Interviewer: The target is a sensor of an ECF-type sigma factor from Geofilum: MNRFITILLLSVLTQLMIAQDDRSKHDKIEQLKAQKVAFLTEKIGLSSADAQIFWPVYNQYAEKKDSLGEARWRERNQLKEDFDQLSAVEKEKSIDKQIQLKWEEEKMEYDYHKKFKKILSIDQVIKLYDAEHEFKMRLIRQIREIKAEHSGDKGHNRTS

The starting design is a 67-residue minibinder: DDDDDDDDDFFDDARFLKEAFDLAKDIAKDMKNGNGGLKEKLQRLEAIIAILIRSNSDDFAAFLRRQ

Computed backbone of the complex, before any changes:
Amino acid sequence: MNRFITILLLSVLTQLMIAQDDRSKHDKIEQLKAQKVAFLTEKIGLSSADAQIFWPVYNQYAEKKDSLGEARWRERNQLKEDFDQLSAVEKEKSIDKQIQLKWEEEKMEYDYHKKFKKILSIDQVIKLYDAEHEFKMRLIRQIREIKAEHSGDKGHNRTS
Amino acid sequence: DDDDDDDDDFFDDARFLKEAFDLAKDIAKDMKNGNGGLKEKLQRLEAIIAILIRSNSDDFAAFLRRQ
Repeated sequence: MNRFITILLLSVLTQLMIAQDDRSKHDKIEQLKAQKVAFLTEKIGLSSADAQIFWPVYNQYAEKKDSLGEARWRERNQLKEDFDQLSAVEKEKSIDKQIQLKWEEEKMEYDYHKKFKKILSIDQVIKLYDAEHEFKMRLIRQIREIKAEHSGDKGHNRTS
Repeated sequence: DDDDDDDDDFFDDARFLKEAFDLAKDIAKDMKNGNGGLKEKLQRLEAIIAILIRSNSDDFAAFLRRQ
């Protein structure tokens, strides 16, 4: 009797631990997005009034860019993983799709560039694009910091 | 130095993503040995990867060269 209850409790706890892990990953992504918002706001020089008009448009842009970027990344990885098993026709379809997705992203970038010019001065538009590049460089620095922390942890492990 | 390093000459998303995926594989391998602190590092790295995949589509050509 108690063994069935114990098994059910362990199953629920395992599911809660998996859900907690997904939420923790989601929270870290949201924190990085919040850091990006703060960084861009400072670099562009957005007033509160300008920010209220700009951010809904930028968030729409970012959502579209996220969707196209994920699709392109997925297609690229699938071709790489399956390269030796794919026919020439299947490889052609994958490359055609990847090129099409890149074209769609550039078209989307051009369309939103026109929208940003309606909201921002041209100086602010230039600062927006410079700040986006700078934020990416900060993320790359964080990757290198994580690598250094991991290597340092290995170097201090003497009991293995 | 809390500013960027100003490495604006050339940016290759495919190279940095490969570095991030290779690091994630190394951390995941070490987690099989029961190191609890490594999960938080992996989650941070996965969040950075998610942002980088989405944030800039600069070098499709660099990715294609590696095929």

How does it sit?

Designer: Mainly on its second and third helices. Binder F16, L45, I48, I51 and L52 cover a hydrophobic surface that includes target L32, L139, I140 and I143, with salt bridges around it. All structures and binding effects here are predicted from modelled interfaces, not measured.

Interviewer: What would you expect from a first step of F21L/L52E in the binder?

Designer: Weaker binding, likely. F21 in helix 2 lies against target W73, and L52 in helix 3 against target K136 and L139. The variant has no reliable pose. Burying a carboxylate beside a leucine may be costly, but either swap could be responsible.

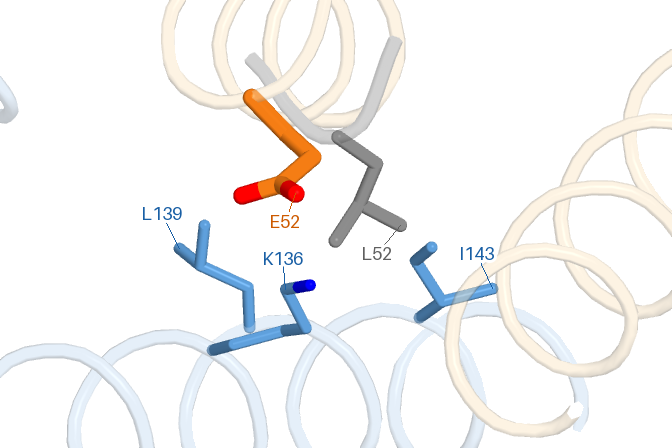
L52E near target K136, L139 and I143, with the old side chain gray, the new one orange and target residues blue. These views use one predicted model apiece and draw its polar contacts as dashes; the text counts only contacts that most of the models share.

Interviewer: Does D26A/E40F improve recognition of the target?

Designer: No, predicted recognition worsens. Binder D26 in helix 2 pairs with target K154, and E40 in helix 3 with target K28. Neither replacement can form a salt bridge, perhaps explaining why no convincing pose emerges.

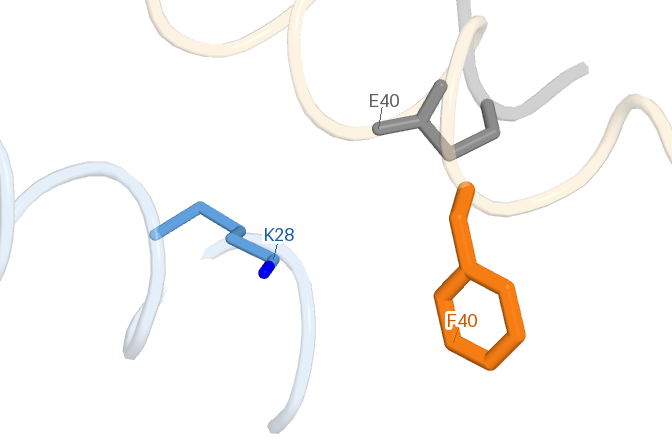
E40F beside target K28.

Interviewer: After L45Q, does binding go down?

Designer: Yes, it is predicted to fall, and the binder's placement becomes uncertain. L45 in helix 3 rests on target I143, where glutamine's polar amide probably lacks hydrogen-bond partners.

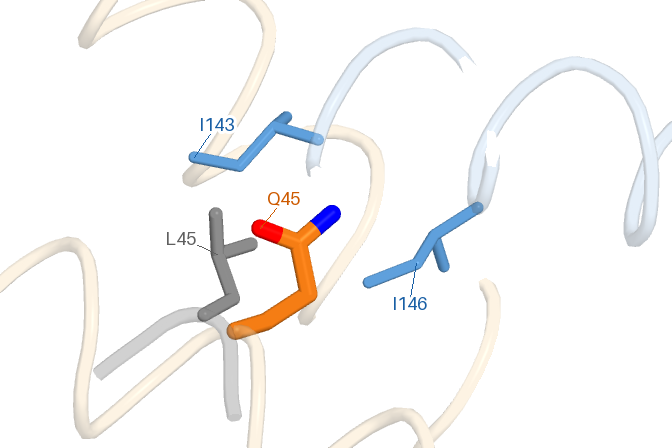
L45Q near target I143 and I146.

Interviewer: What would you expect from K41R/S57G?

Designer: Stronger binding, probably, so both helix 3 swaps carry forward. K41 touches target E149 and pairs with target D153. Arginine forms salt bridges with both, meets target I146 and hydrogen-bonds to target H150, plausibly thanks to its broad guanidinium group. G57 gives up serine's hydrogen bonds to target R72 and E105, and the pose shifts, so neither swap gets sole credit.

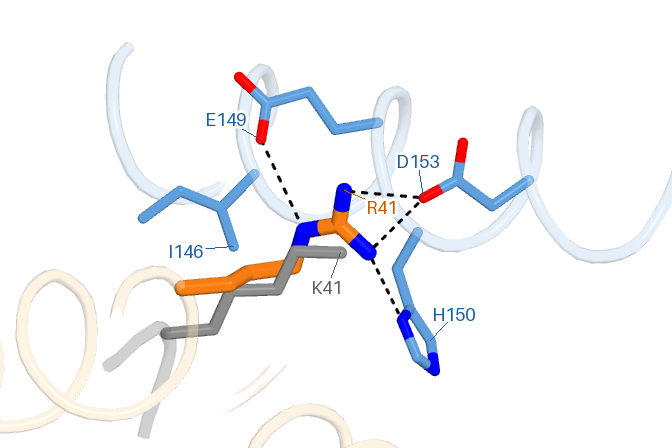
K41R among target I146, E149, H150 and D153.

Interviewer: Does D13A/E40Q/R66E improve on that new best design so far?

Designer: No, predicted recognition worsens. Binder position 13 loses its salt bridge to target K136, and position 40 loses its own to target K28. E66 in helix 4 only grazes target H133. The binder moves and finds other contacts, which apparently cannot make up for the losses.

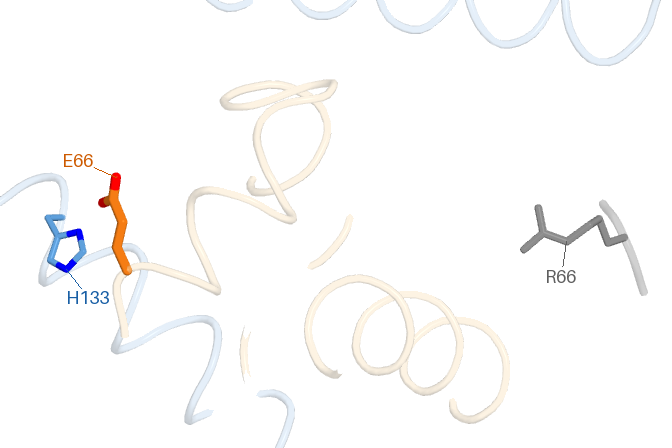
R66E near target H133, with the old binder laid onto the new pose.

Interviewer: Does binding drop after D30Y/Q43Y?

Designer: Yes, the predicted drop is large, with no dependable pose. D30 in helix 2 hydrogen-bonds to target H150 and pairs with target K154. Q43 in helix 3 hydrogen-bonds to target S24 and touches target K28. Bulky rings may not fit these polar sites.

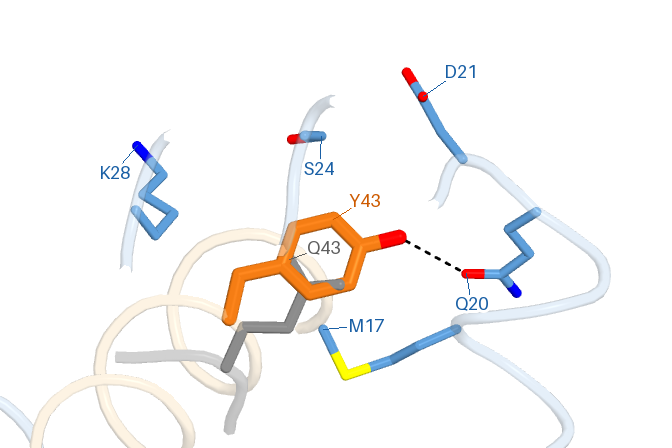
Q43Y near target D21, S24 and K28.

Interviewer: What should we expect with E19R/E40F?

Designer: Likely weaker binding. E19 in helix 2 just brushes target K147, while arginine finds no lasting partner. F40 lies against target K28 but cannot offset its charge, and the pose shifts. That missing salt bridge is a recurring suspect, though E40 never changes alone in these steps.

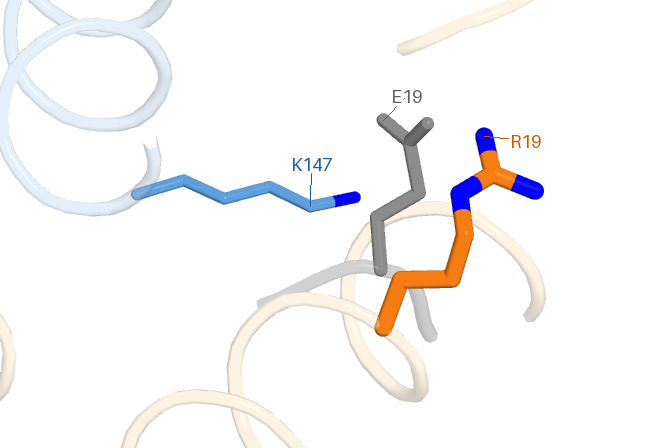
E19R near target K147.

Interviewer: Does A14L/L17I give better recognition?

Designer: No, modelled recognition worsens. In helix 2, L17 rests on target W73, while A14 skims target W73 and R76. Neither replacement keeps steady contact as the binder moves. Added bulk and altered branching may change how the helix sits.

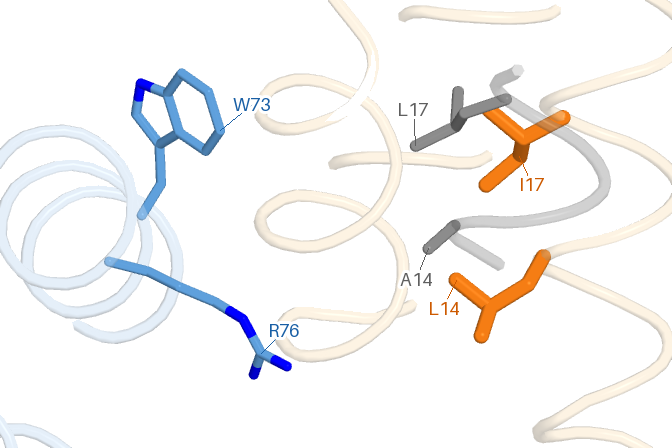
A14L/L17I near target W73 and R76.

Interviewer: With F10Q/D59P, does binding go down?

Designer: No, predicted binding goes up, and both swaps stay. F10 in helix 1 touches target R72, W73 and R76, whereas Q10 has no steady partner. Position 59 in helix 4 has none before or after. The pose shifts and binder R54 leaves target K65, possibly easing repulsion, but the swapped residues' own contacts don't explain the gain.

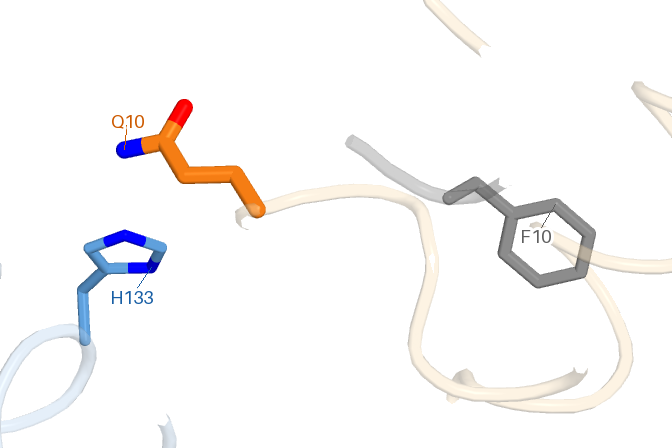
F10Q with target H133, the old binder laid onto the new pose.

Interviewer: What would you expect if K39N/F63E were applied?

Designer: Much weaker binding, probably. K39 in helix 3 forms a salt bridge with target D21, which the shorter, neutral asparagine hardly reaches. Position 63 has no steady target contact either way, though glutamate might disturb the binder's own packing. The pose shifts, and the contacts don't fully explain so large a loss.

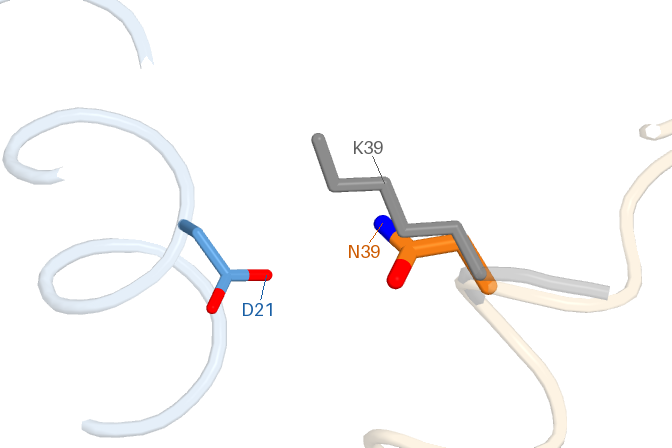
K39N beside target D21.

Interviewer: Does L23W/F60E improve recognition?

Designer: No, predicted recognition is far worse, and no clear pose emerges. L23 in helix 2 fits against target I146 and K147, where tryptophan may be too large. F60 in helix 4 is off the interface in the best design so far, so any harm there might come through the fold.

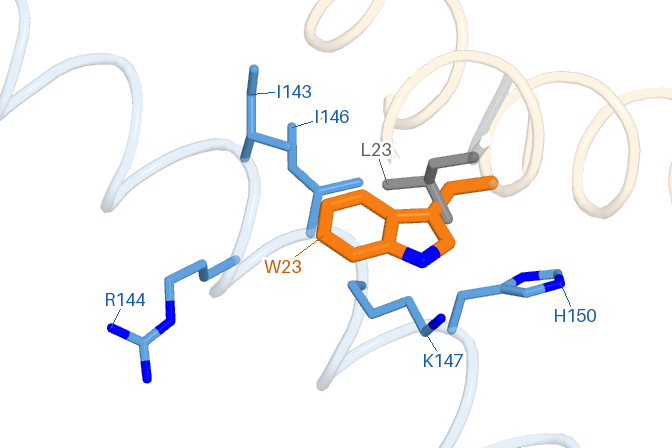
L23W near target I143, I146, K147 and H150.

Interviewer: After F11D/I48L/S55M, does binding fall?

Designer: No, it is predicted to rise, and all three are kept. In helix 3, S55 scarcely reaches target K36, while the longer methionine lies against target F135 and K136. L48 keeps isoleucine's partners, target L32, L139, Q142 and I143. Loop position 11 stays off the interface. As the binder resettles, its F16 gains target I143 and its L52 gains target I140. Broader hydrophobic packing may be the reason, but no swap is isolated.

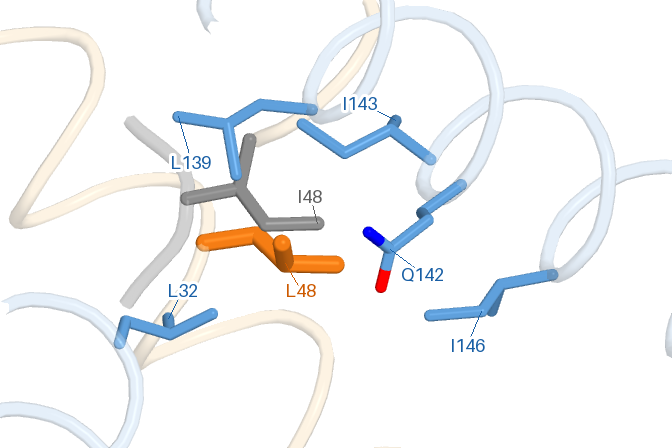
I48L among target L32, L139, Q142 and I143.

Interviewer: What do you expect from A50V?

Designer: Probably stronger binding, so it joins the best design so far. Both residues touch target I29 from helix 3. Valine's extra methyl groups plausibly fill that space better, although the pose also shifts.

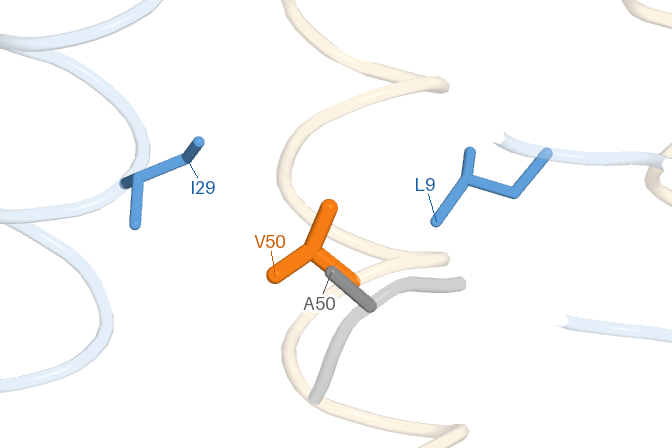
A50V near target L9 and I29.

Interviewer: Is recognition better with L52F/A62K?

Designer: No, it is computed to be worse. F52 meets the same target residues as leucine, K136, L139 and I140, but binder L48 loses target L139, suggesting that the ring crowds its neighbour. Position 62 in helix 4 stays off the interface.

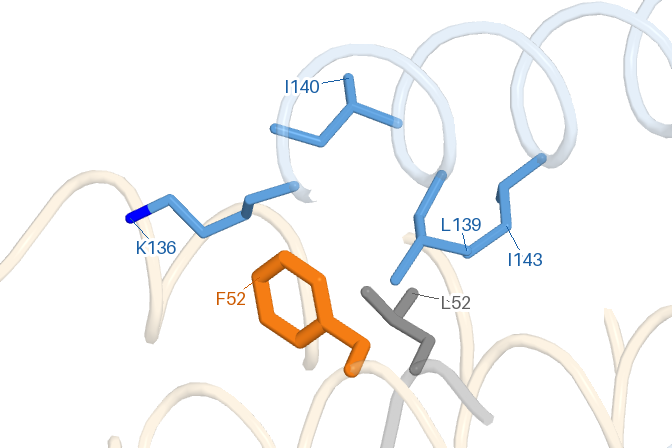
L52F near target K136, L139 and I140.

Interviewer: Does binding go down after K29R?

Designer: No, predicted binding stays about level, and the swap is not kept. K29 in helix 2 has no steady target partner. Arginine approaches the similarly charged target K154, apparently at little cost.

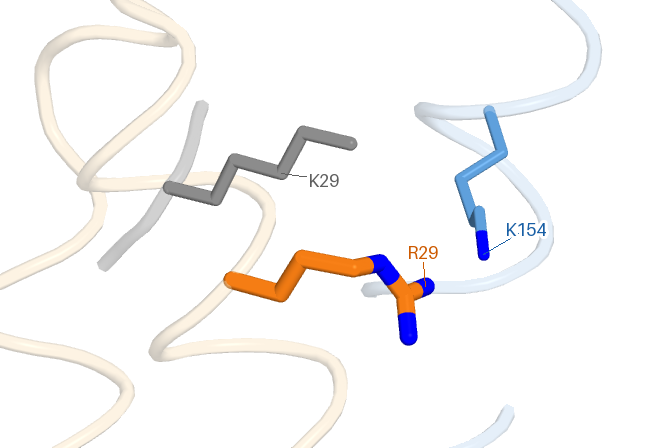
K29R near target K154.

Interviewer: What would you expect with E46Q/A62K?

Designer: Expect roughly unchanged binding, so neither carries forward. Q46 in helix 3 still leans on target K25 but loses glutamate's salt bridge, suggesting that this charge pair matters little. K62 again makes no lasting contact, and its apparent tolerance here points to L52F as the earlier problem.

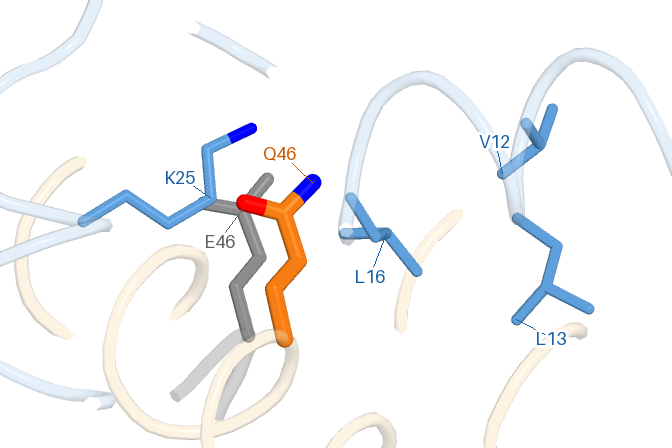
E46Q near target L13, L16 and K25.

Interviewer: Does F16I/R41K improve recognition?

Designer: No, predicted recognition worsens. F16 in helix 2 spans target I140, I143 and R144, but the smaller isoleucine reaches only the first. K41 keeps target I146 and D153 while losing target E149 and H150. That fits the earlier gain with arginine, though both comparisons include a second swap.

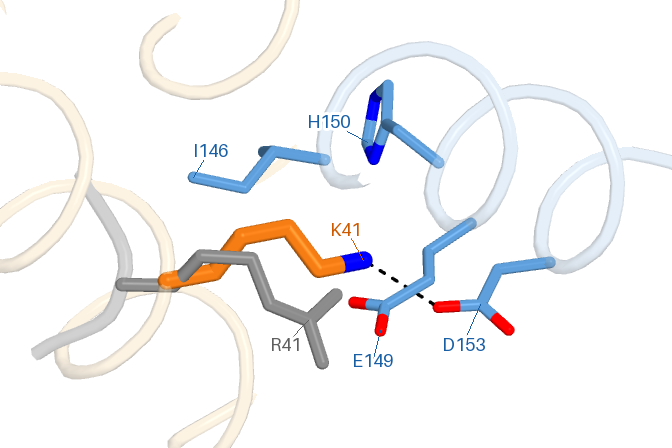
R41K among target I146, E149, H150 and D153, with the old binder laid onto the new pose.

Interviewer: After D13M/L38F, does binding go down?

Designer: Yes, it is predicted to fall sharply, leaving no trustworthy pose. Methionine cannot replace the salt bridge from binder D13 to target K136, and phenylalanine may crowd target H150, where L38 of helix 3 rests. Either could contribute.

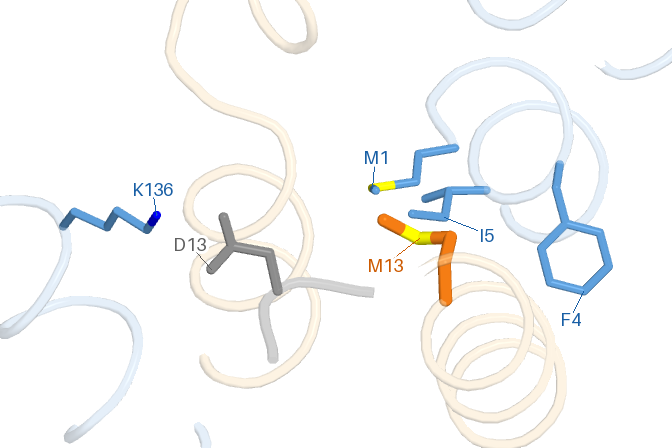
D13M with target M1, F4, I5 and K136, the variant laid onto the earlier design's pose.

Interviewer: Which design comes out best overall?

Designer: The one carrying F10Q/F11D/K41R/I48L/A50V/S55M/S57G/D59P. Its interface is confidently modelled, and it is predicted to bind far better than the start.

Its sequence is: DDDDDDDDDQDDDARFLKEAFDLAKDIAKDMKNGNGGLKERLQRLEALIVILIRMNGDPFAAFLRRQ

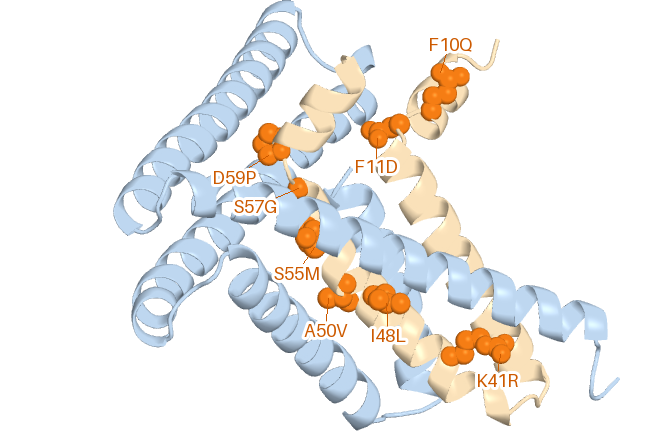
The final complex, with the target pale blue, the binder pale orange and side chains that differ from the start as orange spheres.

Interviewer: What does this target want from a binder?

Designer: The predictions favor a hydrophobic centre on helices 2 and 3. Binder F16, L23, L45, L48, I51 and L52 cover target L32, L139, I140, I143 and I146, with an aromatic ring at 16 and aliphatic side chains elsewhere. Binder V50 against target I29 and M55 against target F135 extend that patch, though only valine's benefit is isolated.

Around it, they favor complementary polar groups: arginine at binder 41 for target E149, H150 and D153, acids at binder 13, 30 and 40 for target K136, K154 and K28 respectively, and glutamine at binder 43 for target S24. The charge at binder 46 seems dispensable.

They disfavor polar side chains at binder 45 and 52, losing the acids at 13, 30 and 40, and bulky rings at 23, 30, 38, 43 and 52. Replacing binder L17, K39, F60 or F63 also looks risky. Apart from L45Q, these warnings rest on combined swaps, so each position's share remains an inference.